The target is a VOC domain-containing protein from Bacillota.

Target sequence: MELTKVLDGARFAQVGYVVRDLEKTKAAYAAILGCEEPQICTGGEYEVTKTRVFGRPAPGAECKMAFFNLPSGVQLELIEPNDAPSVWRDHLDRYGEGIHHIAFSVDNTDETVEKCLKMGMTVEQEGNYGDNSGRYVYLDAFDLLKCRVELLESFHE

Starting binder, a 94-residue minibinder: GLFDARDPAARERARAEFRRRLEERLRRRGIRIAEEPSPTAISKESYEEIFDGYFELMAGFLEGLGPVPLAEYERQMEDFLEKAELRVANLLAR

Predicted structure:
Amino acid sequence: MELTKVLDGARFAQVGYVVRDLEKTKAAYAAILGCEEPQICTGGEYEVTKTRVFGRPAPGAECKMAFFNLPSGVQLELIEPNDAPSVWRDHLDRYGEGIHHIAFSVDNTDETVEKCLKMGMTVEQEGNYGDNSGRYVYLDAFDLLKCRVELLESFHE
Amino acid sequence: GLFDARDPAARERARAEFRRRLEERLRRRGIRIAEEPSPTAISKESYEEIFDGYFELMAGFLEGLGPVPLAEYERQMEDFLEKAELRVANLLAR
């Protein structure tokens, strides 16, 4: 299996965490970073997100989130999933609280995914943002990169 | 042989196998299925929600692959059973 460049020029955007108590961890991060606590948001309505988990429509997969924008431009994302099957719930059930993924912004998620699949990565979950401003894809990249990788794409207009 | 999730008879047999093996895994953990939840028992309602969610997820994944070797079917069965078992264990640990 030959490796190819697929993230050249991609912006390292985010480190994401799964947590059991978003209010508690959000407060802890705000205190340590010396900033105001961010608002909690959700993924949005399934009619917009069209969330798929392991290749299946997953209307029940929801989460609460909070974001910290660091001075570097990198975000810290905290995710508290609901009880429905999802890549977030599976991680939490299997590994506990902690870092869930790193994320890169890309211009063309479909093209990037196609290349990643050829290298042996697999898609675990995907969906649109709740405001339909973009989409995400979670890749199992553990064999090659030793972590889960998320691709983020912003739609124009 | 092959396993084809689009074949209704094969899918029904897989559903029964998933249920049997999930219940066996829970039994090995000392987890009972009961009308009321307790530290060692999942309610029947929660159990059925978890069972249905994970079985349908596995079946849909396999359906998307088309006919697969029985070894691949077994790998997926094991993986999704583990996910469902861990879901139950974590629910009870709350």

Everything said here about structure and binding comes from computer prediction; none of it was measured in the lab.

The first variant carried the swap L57W, in the binder's second helix. It was predicted to bind more weakly than the starting design. The original leucine packed against V53 and F54 of the target. The tryptophan kept both and reached P85, S86 and D90 as well, while the binder's K83 lost its packing on target F54. The wider contact doesn't explain the drop, though the loss at K83 may have contributed. The starting design remained the best design so far.

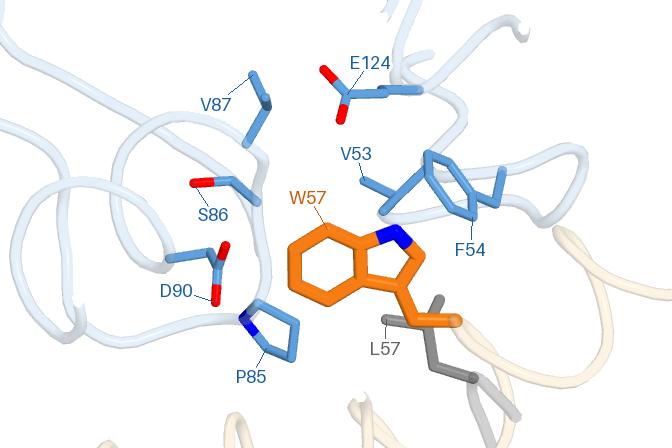
L57W, with the old side chain in gray, the new one in orange and target residues, including V53, F54, P85 and D90, in blue. In every panel, a dashed line is a polar contact in that particular model; the text goes by what most predictions agree on, which may be fewer bonds.

Next came N90H, in the binder's third helix. This swap was expected to hurt. The asparagine's side chain had hydrogen-bonded to the backbone of target D93 and rested against that residue. With histidine, the prediction didn't settle on a trustworthy arrangement, so there were no new contacts to read. The larger ring may simply have suited that spot less well. The starting design stayed in front.

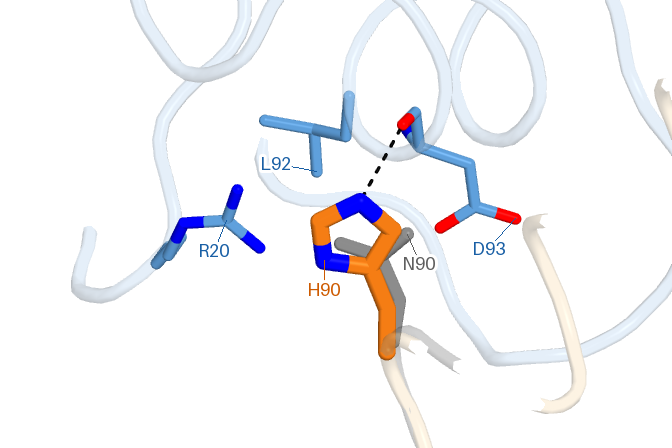
N90H in the binder's third helix, with target residues R20, L92 and D93.

The third variant returned to position 57 with L57A. Binding was predicted to be much weaker. Leucine had covered target V53 and F54, and alanine has little side chain with which to do that. No reliable pose emerged, so the likely reason, lost greasy surface, is an inference. The best design so far was unchanged.

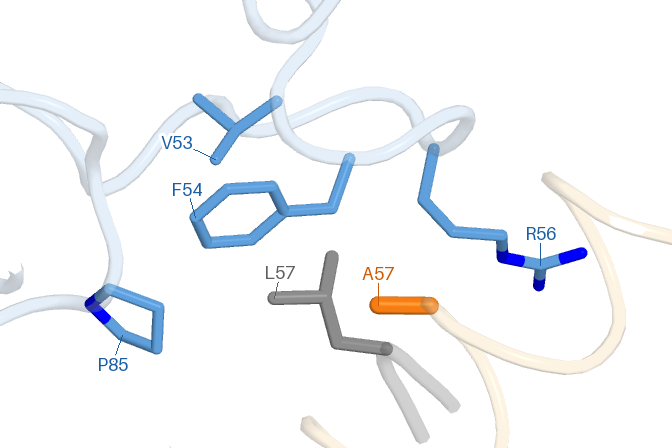
L57A, shown with target residues V53, F54, R56 and P85.

Then the swap was G60I, also in helix 2, and it was expected to hurt badly. The glycine had only grazed target R56. Isoleucine puts a bulky, greasy side chain beside that charged arginine, which is a plausible source of trouble, but the model gave no dependable pose to confirm it. The starting design was kept.

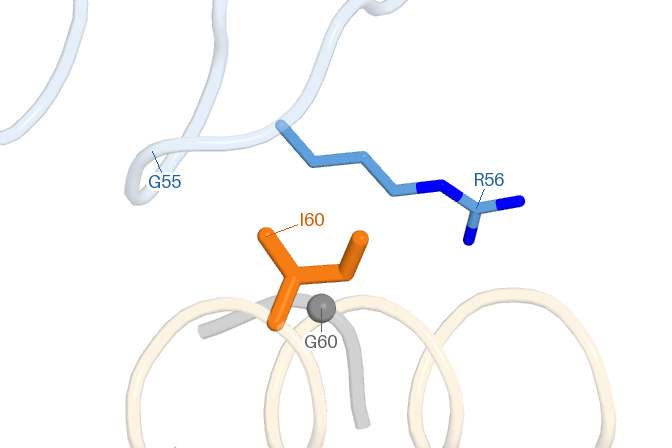
G60I beside target residues G55 and R56.

K83E, in helix 3, was the fifth variant. The prediction was far weaker binding. The binder's lysine packed on target F54 and D90 and formed a salt bridge with D90, despite sitting near the like-charged R94. Glutamate reverses the charge, so attraction to D90 would probably become repulsion. The variant's own placement was too uncertain to show whether R94 offered any compensation. Still no change to the best design so far.

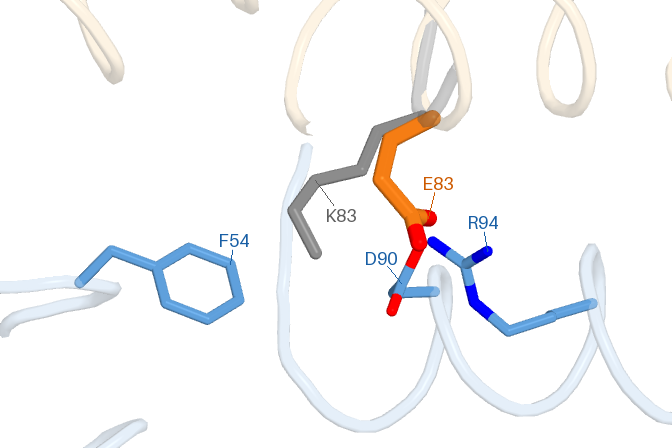
K83E, with the variant laid onto the earlier design's pose, near target residues F54, D90 and R94.

The same position was then given a tryptophan, K83W. This too was predicted to bind more weakly, though the drop was not described as a large one. The tryptophan packed on target F54, D90 and R94 and hydrogen-bonded to D90. The binder's D79 also gained a backbone hydrogen bond to R94. Against that, binder F80 lost its packing on target F54, and the salt bridge to D90 was gone. Losing the lysine's positive charge may have cost more than the ring returned. The starting design carried on.

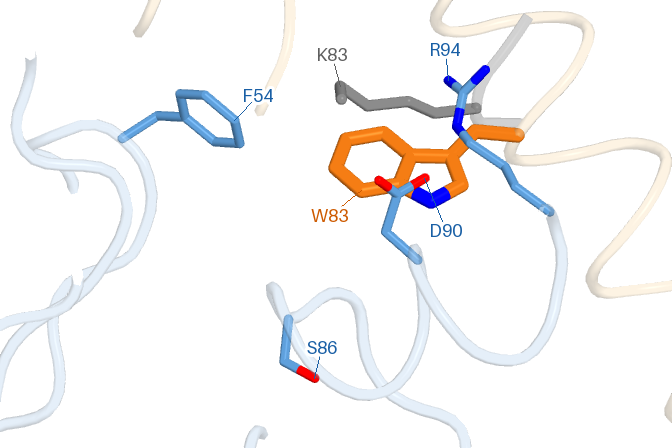
K83W with target residues F54, S86, D90 and R94.

The seventh variant was Q76R, in helix 3. It was predicted to bind more tightly than the starting design. The glutamine had made no steady contact with the target, and the arginine only brushed T122. That is too little to account for the gain, so the reason stays open. Q76R was carried forward as the best design so far.

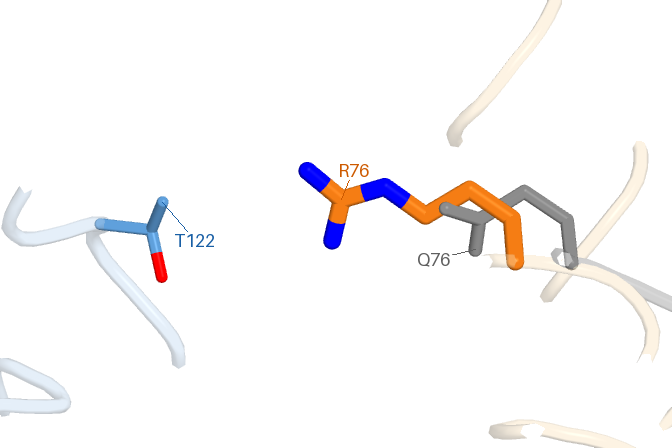
Q76R and its neighbor on the target, T122.

On that background came F80L, in helix 3. The swap was expected to hurt a great deal. The phenylalanine packed on target F54, one aromatic ring against another. Leucine is greasy too, but it has no ring, and that may be what mattered. No firm pose was available for the variant. The Q76R design held its place.

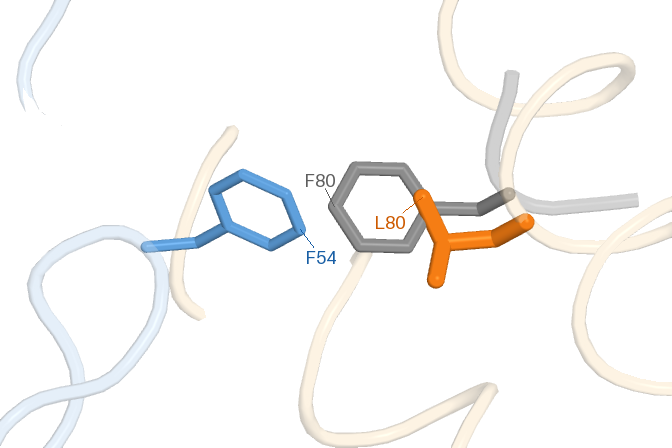
F80L facing target residue F54.

L86Q followed, again in helix 3, and was predicted to bind more weakly. The leucine had packed on target R94. The glutamine touched both D93 and R94, yet the binder's neighboring E82 lost its salt bridge with R94. Swapping a greasy side chain for a polar one may have weakened the packing, and the lost salt bridge may have added to it. The best design so far did not change.

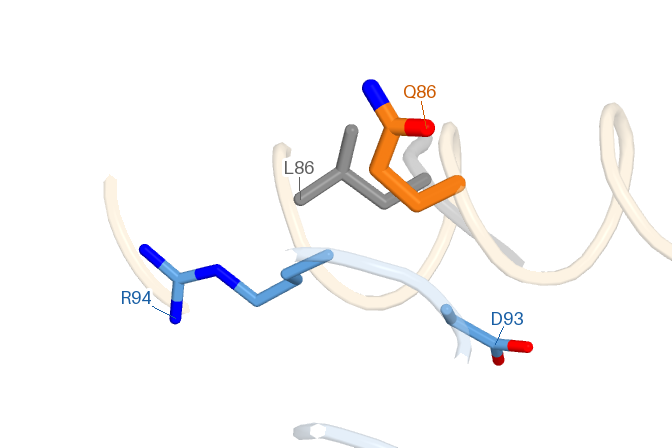
L86Q with target residues D93 and R94.

The tenth variant went back to position 60 with G60S. Here the prediction was much tighter binding than the best design so far. The serine's side chain hydrogen-bonded to the backbone of target F54 and R56, and it packed on R56. Around it, binder E56 now packed on R56, while binder F61 gained a backbone-to-backbone hydrogen bond with F54 and packing on T122. A small, polar side chain seems to suit this spot, where the bulky isoleucine did not. G60S was kept, joining Q76R.

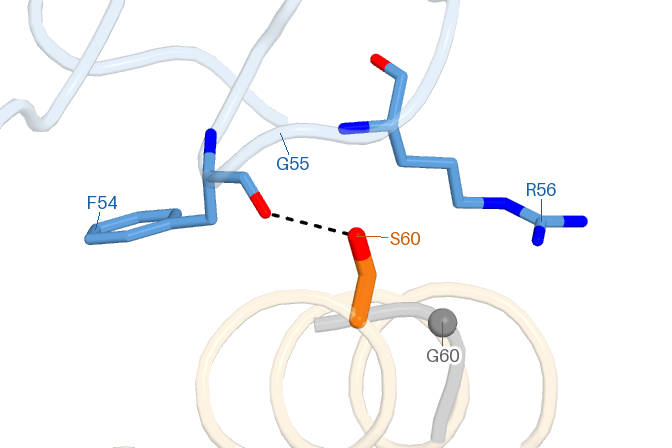
G60S with target residues F54, G55 and R56.

With serine in place, L57G was tried. It was expected to hurt. The leucine was now packing on target V53, F54, R56 and P85, whereas glycine only skimmed F54 and R56. Several contacts shifted nearby: binder E56 lost its salt bridge with R56, while D79 gained a backbone hydrogen bond to R94. Glycine has no side chain to fill the space, which probably explains the weaker prediction. The G60S design stayed as the best.

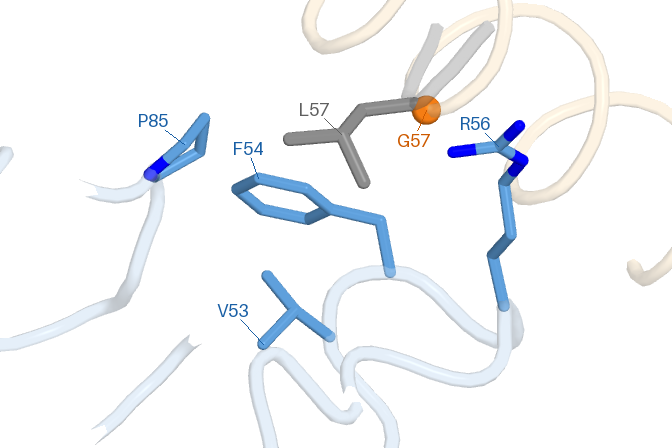
L57G with target residues V53, F54, R56 and P85.

F80I was next. Binding was predicted to be far weaker. As with leucine before it, the swap kept a greasy side chain but removed the ring that packed on target F54, and again no pose could be trusted. The two results together suggest that grease alone is not enough here. The best design so far stood.

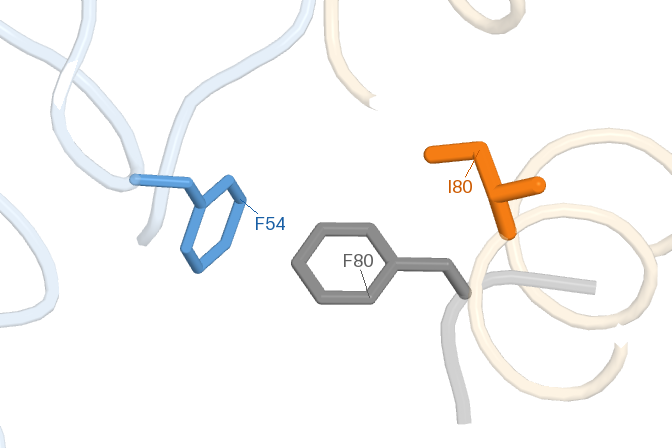
F80I facing target residue F54.

The thirteenth variant, L86V, was expected to hurt badly. The leucine packed on target D93 and R94; the shorter valine kept only D93. Losing reach toward R94 is the likely reason. The G60S design was retained.

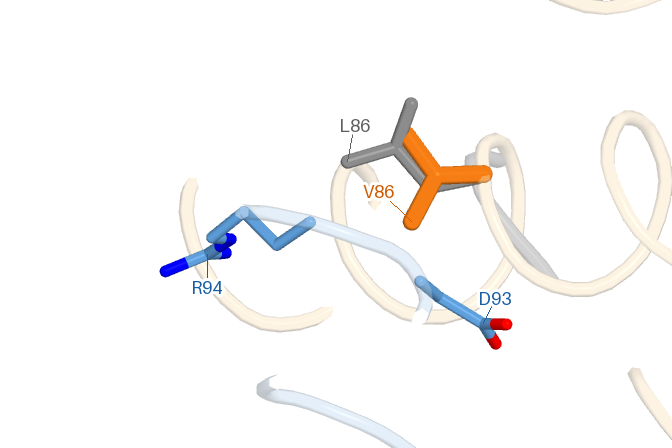
L86V with target residues D93 and R94.

Then came F61W, in helix 2, and the prediction was much weaker binding. The tryptophan still packed on target F54 and T122, but the backbone-to-backbone hydrogen bond between position 61 and F54 disappeared. Binder S60 also lost its side-chain hydrogen bonds to the backbone of F54 and R56. The larger ring may have disturbed this closely fitted stretch. The best design so far was unchanged.

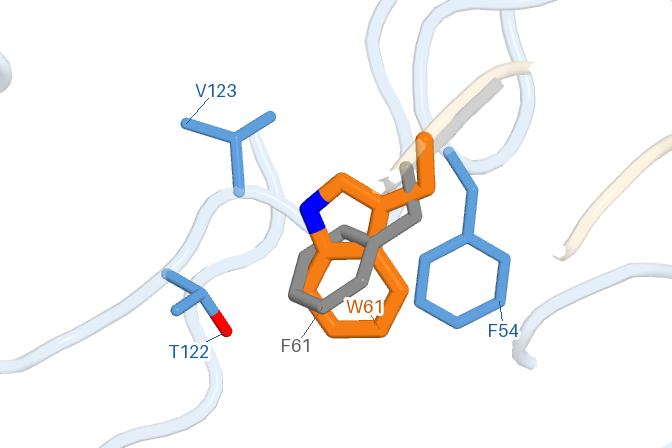
F61W with target residues F54, T122 and V123.

Position 57 came up once more, this time as L57N. This variant was predicted to bind more tightly than the best design so far. The asparagine gave up packing on target V53 and P85, but it kept F54 and hydrogen-bonded to R56. Two salt bridges were lost, binder E56 with R56 and K83 with D90. Meanwhile, G53 and D79 gained backbone hydrogen bonds to R56 and R94. The polar side chain's bond to R56 may be what set it apart from glycine, which lost the same E56 salt bridge. L57N was carried forward, along with Q76R and G60S.

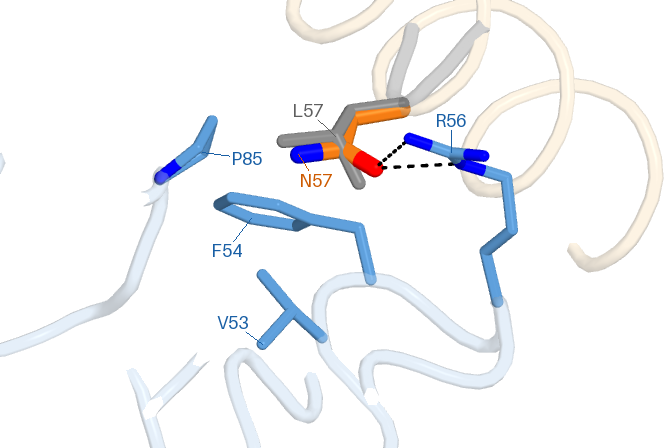
L57N with target residues V53, F54, R56 and P85.

Y54T, in helix 2, was the next swap, and it was expected to hurt severely. The binder's tyrosine packed on target P85 and hydrogen-bonded to D90. Threonine keeps a hydroxyl but has no ring, so the lost aromatic surface is a reasonable suspect. No dependable pose was found. The L57N design remained the best.

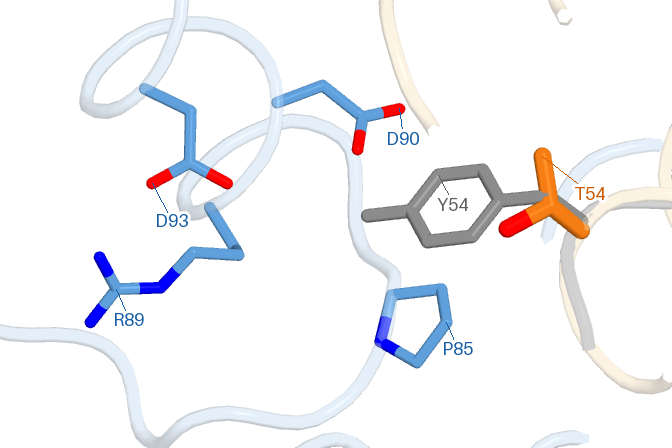
Y54T, with the variant laid onto the earlier design's pose, near target residues P85, R89, D90 and D93.

F61W was then repeated on this newer background. Again it was predicted to bind more weakly, though not by as much as before. Packing on target F54 and T122 survived, the backbone-to-backbone hydrogen bond with F54 was lost, and binder E82 stopped packing on R94. The loss shared by both attempts was that backbone bond, which makes it a fair candidate for the cause. Phenylalanine stayed at 61.

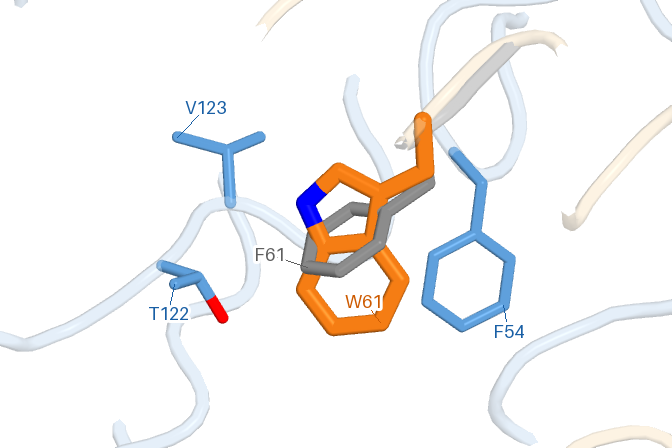
F61W on the newer background, with target residues F54, T122 and V123.

The eighteenth variant was R87S, in helix 3. The prediction was far weaker binding. The binder's arginine formed salt bridges with target D83 and D93, hydrogen-bonded to the backbone of D83, and packed on R89 and D93. Serine is short and uncharged, so it cannot replace those salt bridges. No reliable pose came back, and the L57N design was kept.

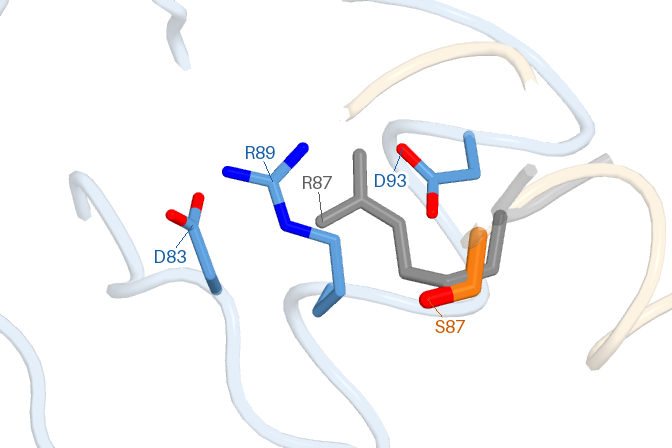
R87S with target residues D83, R89 and D93.

That was the end of the series, and the overall best was the design carrying Q76R, G60S and L57N. It is predicted to bind far more tightly than the starting design.

Final design: GLFDARDPAARERARAEFRRRLEERLRRRGIRIAEEPSPTAISKESYEEIFDGYFENMASFLEGLGPVPLAEYERRMEDFLEKAELRVANLLAR

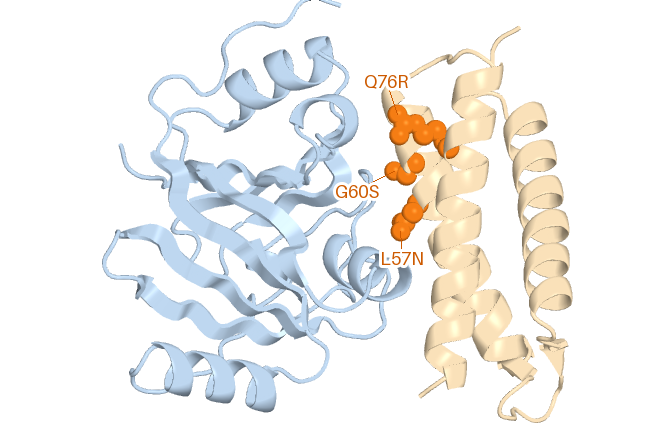
The whole final complex, with the target in pale blue, the binder in pale orange and the side chains that differ from the start as orange spheres.

So what do the predictions favor against this target? They favor two binder helices working together. In helix 2, position 54 favors tyrosine, against target P85 and D90. Position 57 did best with asparagine, which touches F54 and bonds to R56; alanine, glycine and tryptophan all fared worse than leucine, although not all on the same background. Position 60 favors a small polar serine over glycine, and bulky isoleucine is best avoided. Position 61 favors phenylalanine over tryptophan.

In helix 3, position 80 wants an aromatic ring against target F54, since neither leucine nor isoleucine could stand in for phenylalanine. Position 83 favors lysine near D90, and a negative charge there looks especially costly. Position 86 favors leucine, being both greasy and long enough to reach R94. Position 87 favors arginine, facing the acidic D83 and D93, and position 90 favors asparagine over histidine beside D93. Arginine at 76 is also favored, for reasons the contacts don't reveal.

The broader lesson is that more contact did not reliably mean a better prediction. Both tryptophans that spread over more of the target, at 57 and 83, were expected to hurt, while a small serine and a modest asparagine, each with a hydrogen bond to offer around R56, were expected to help.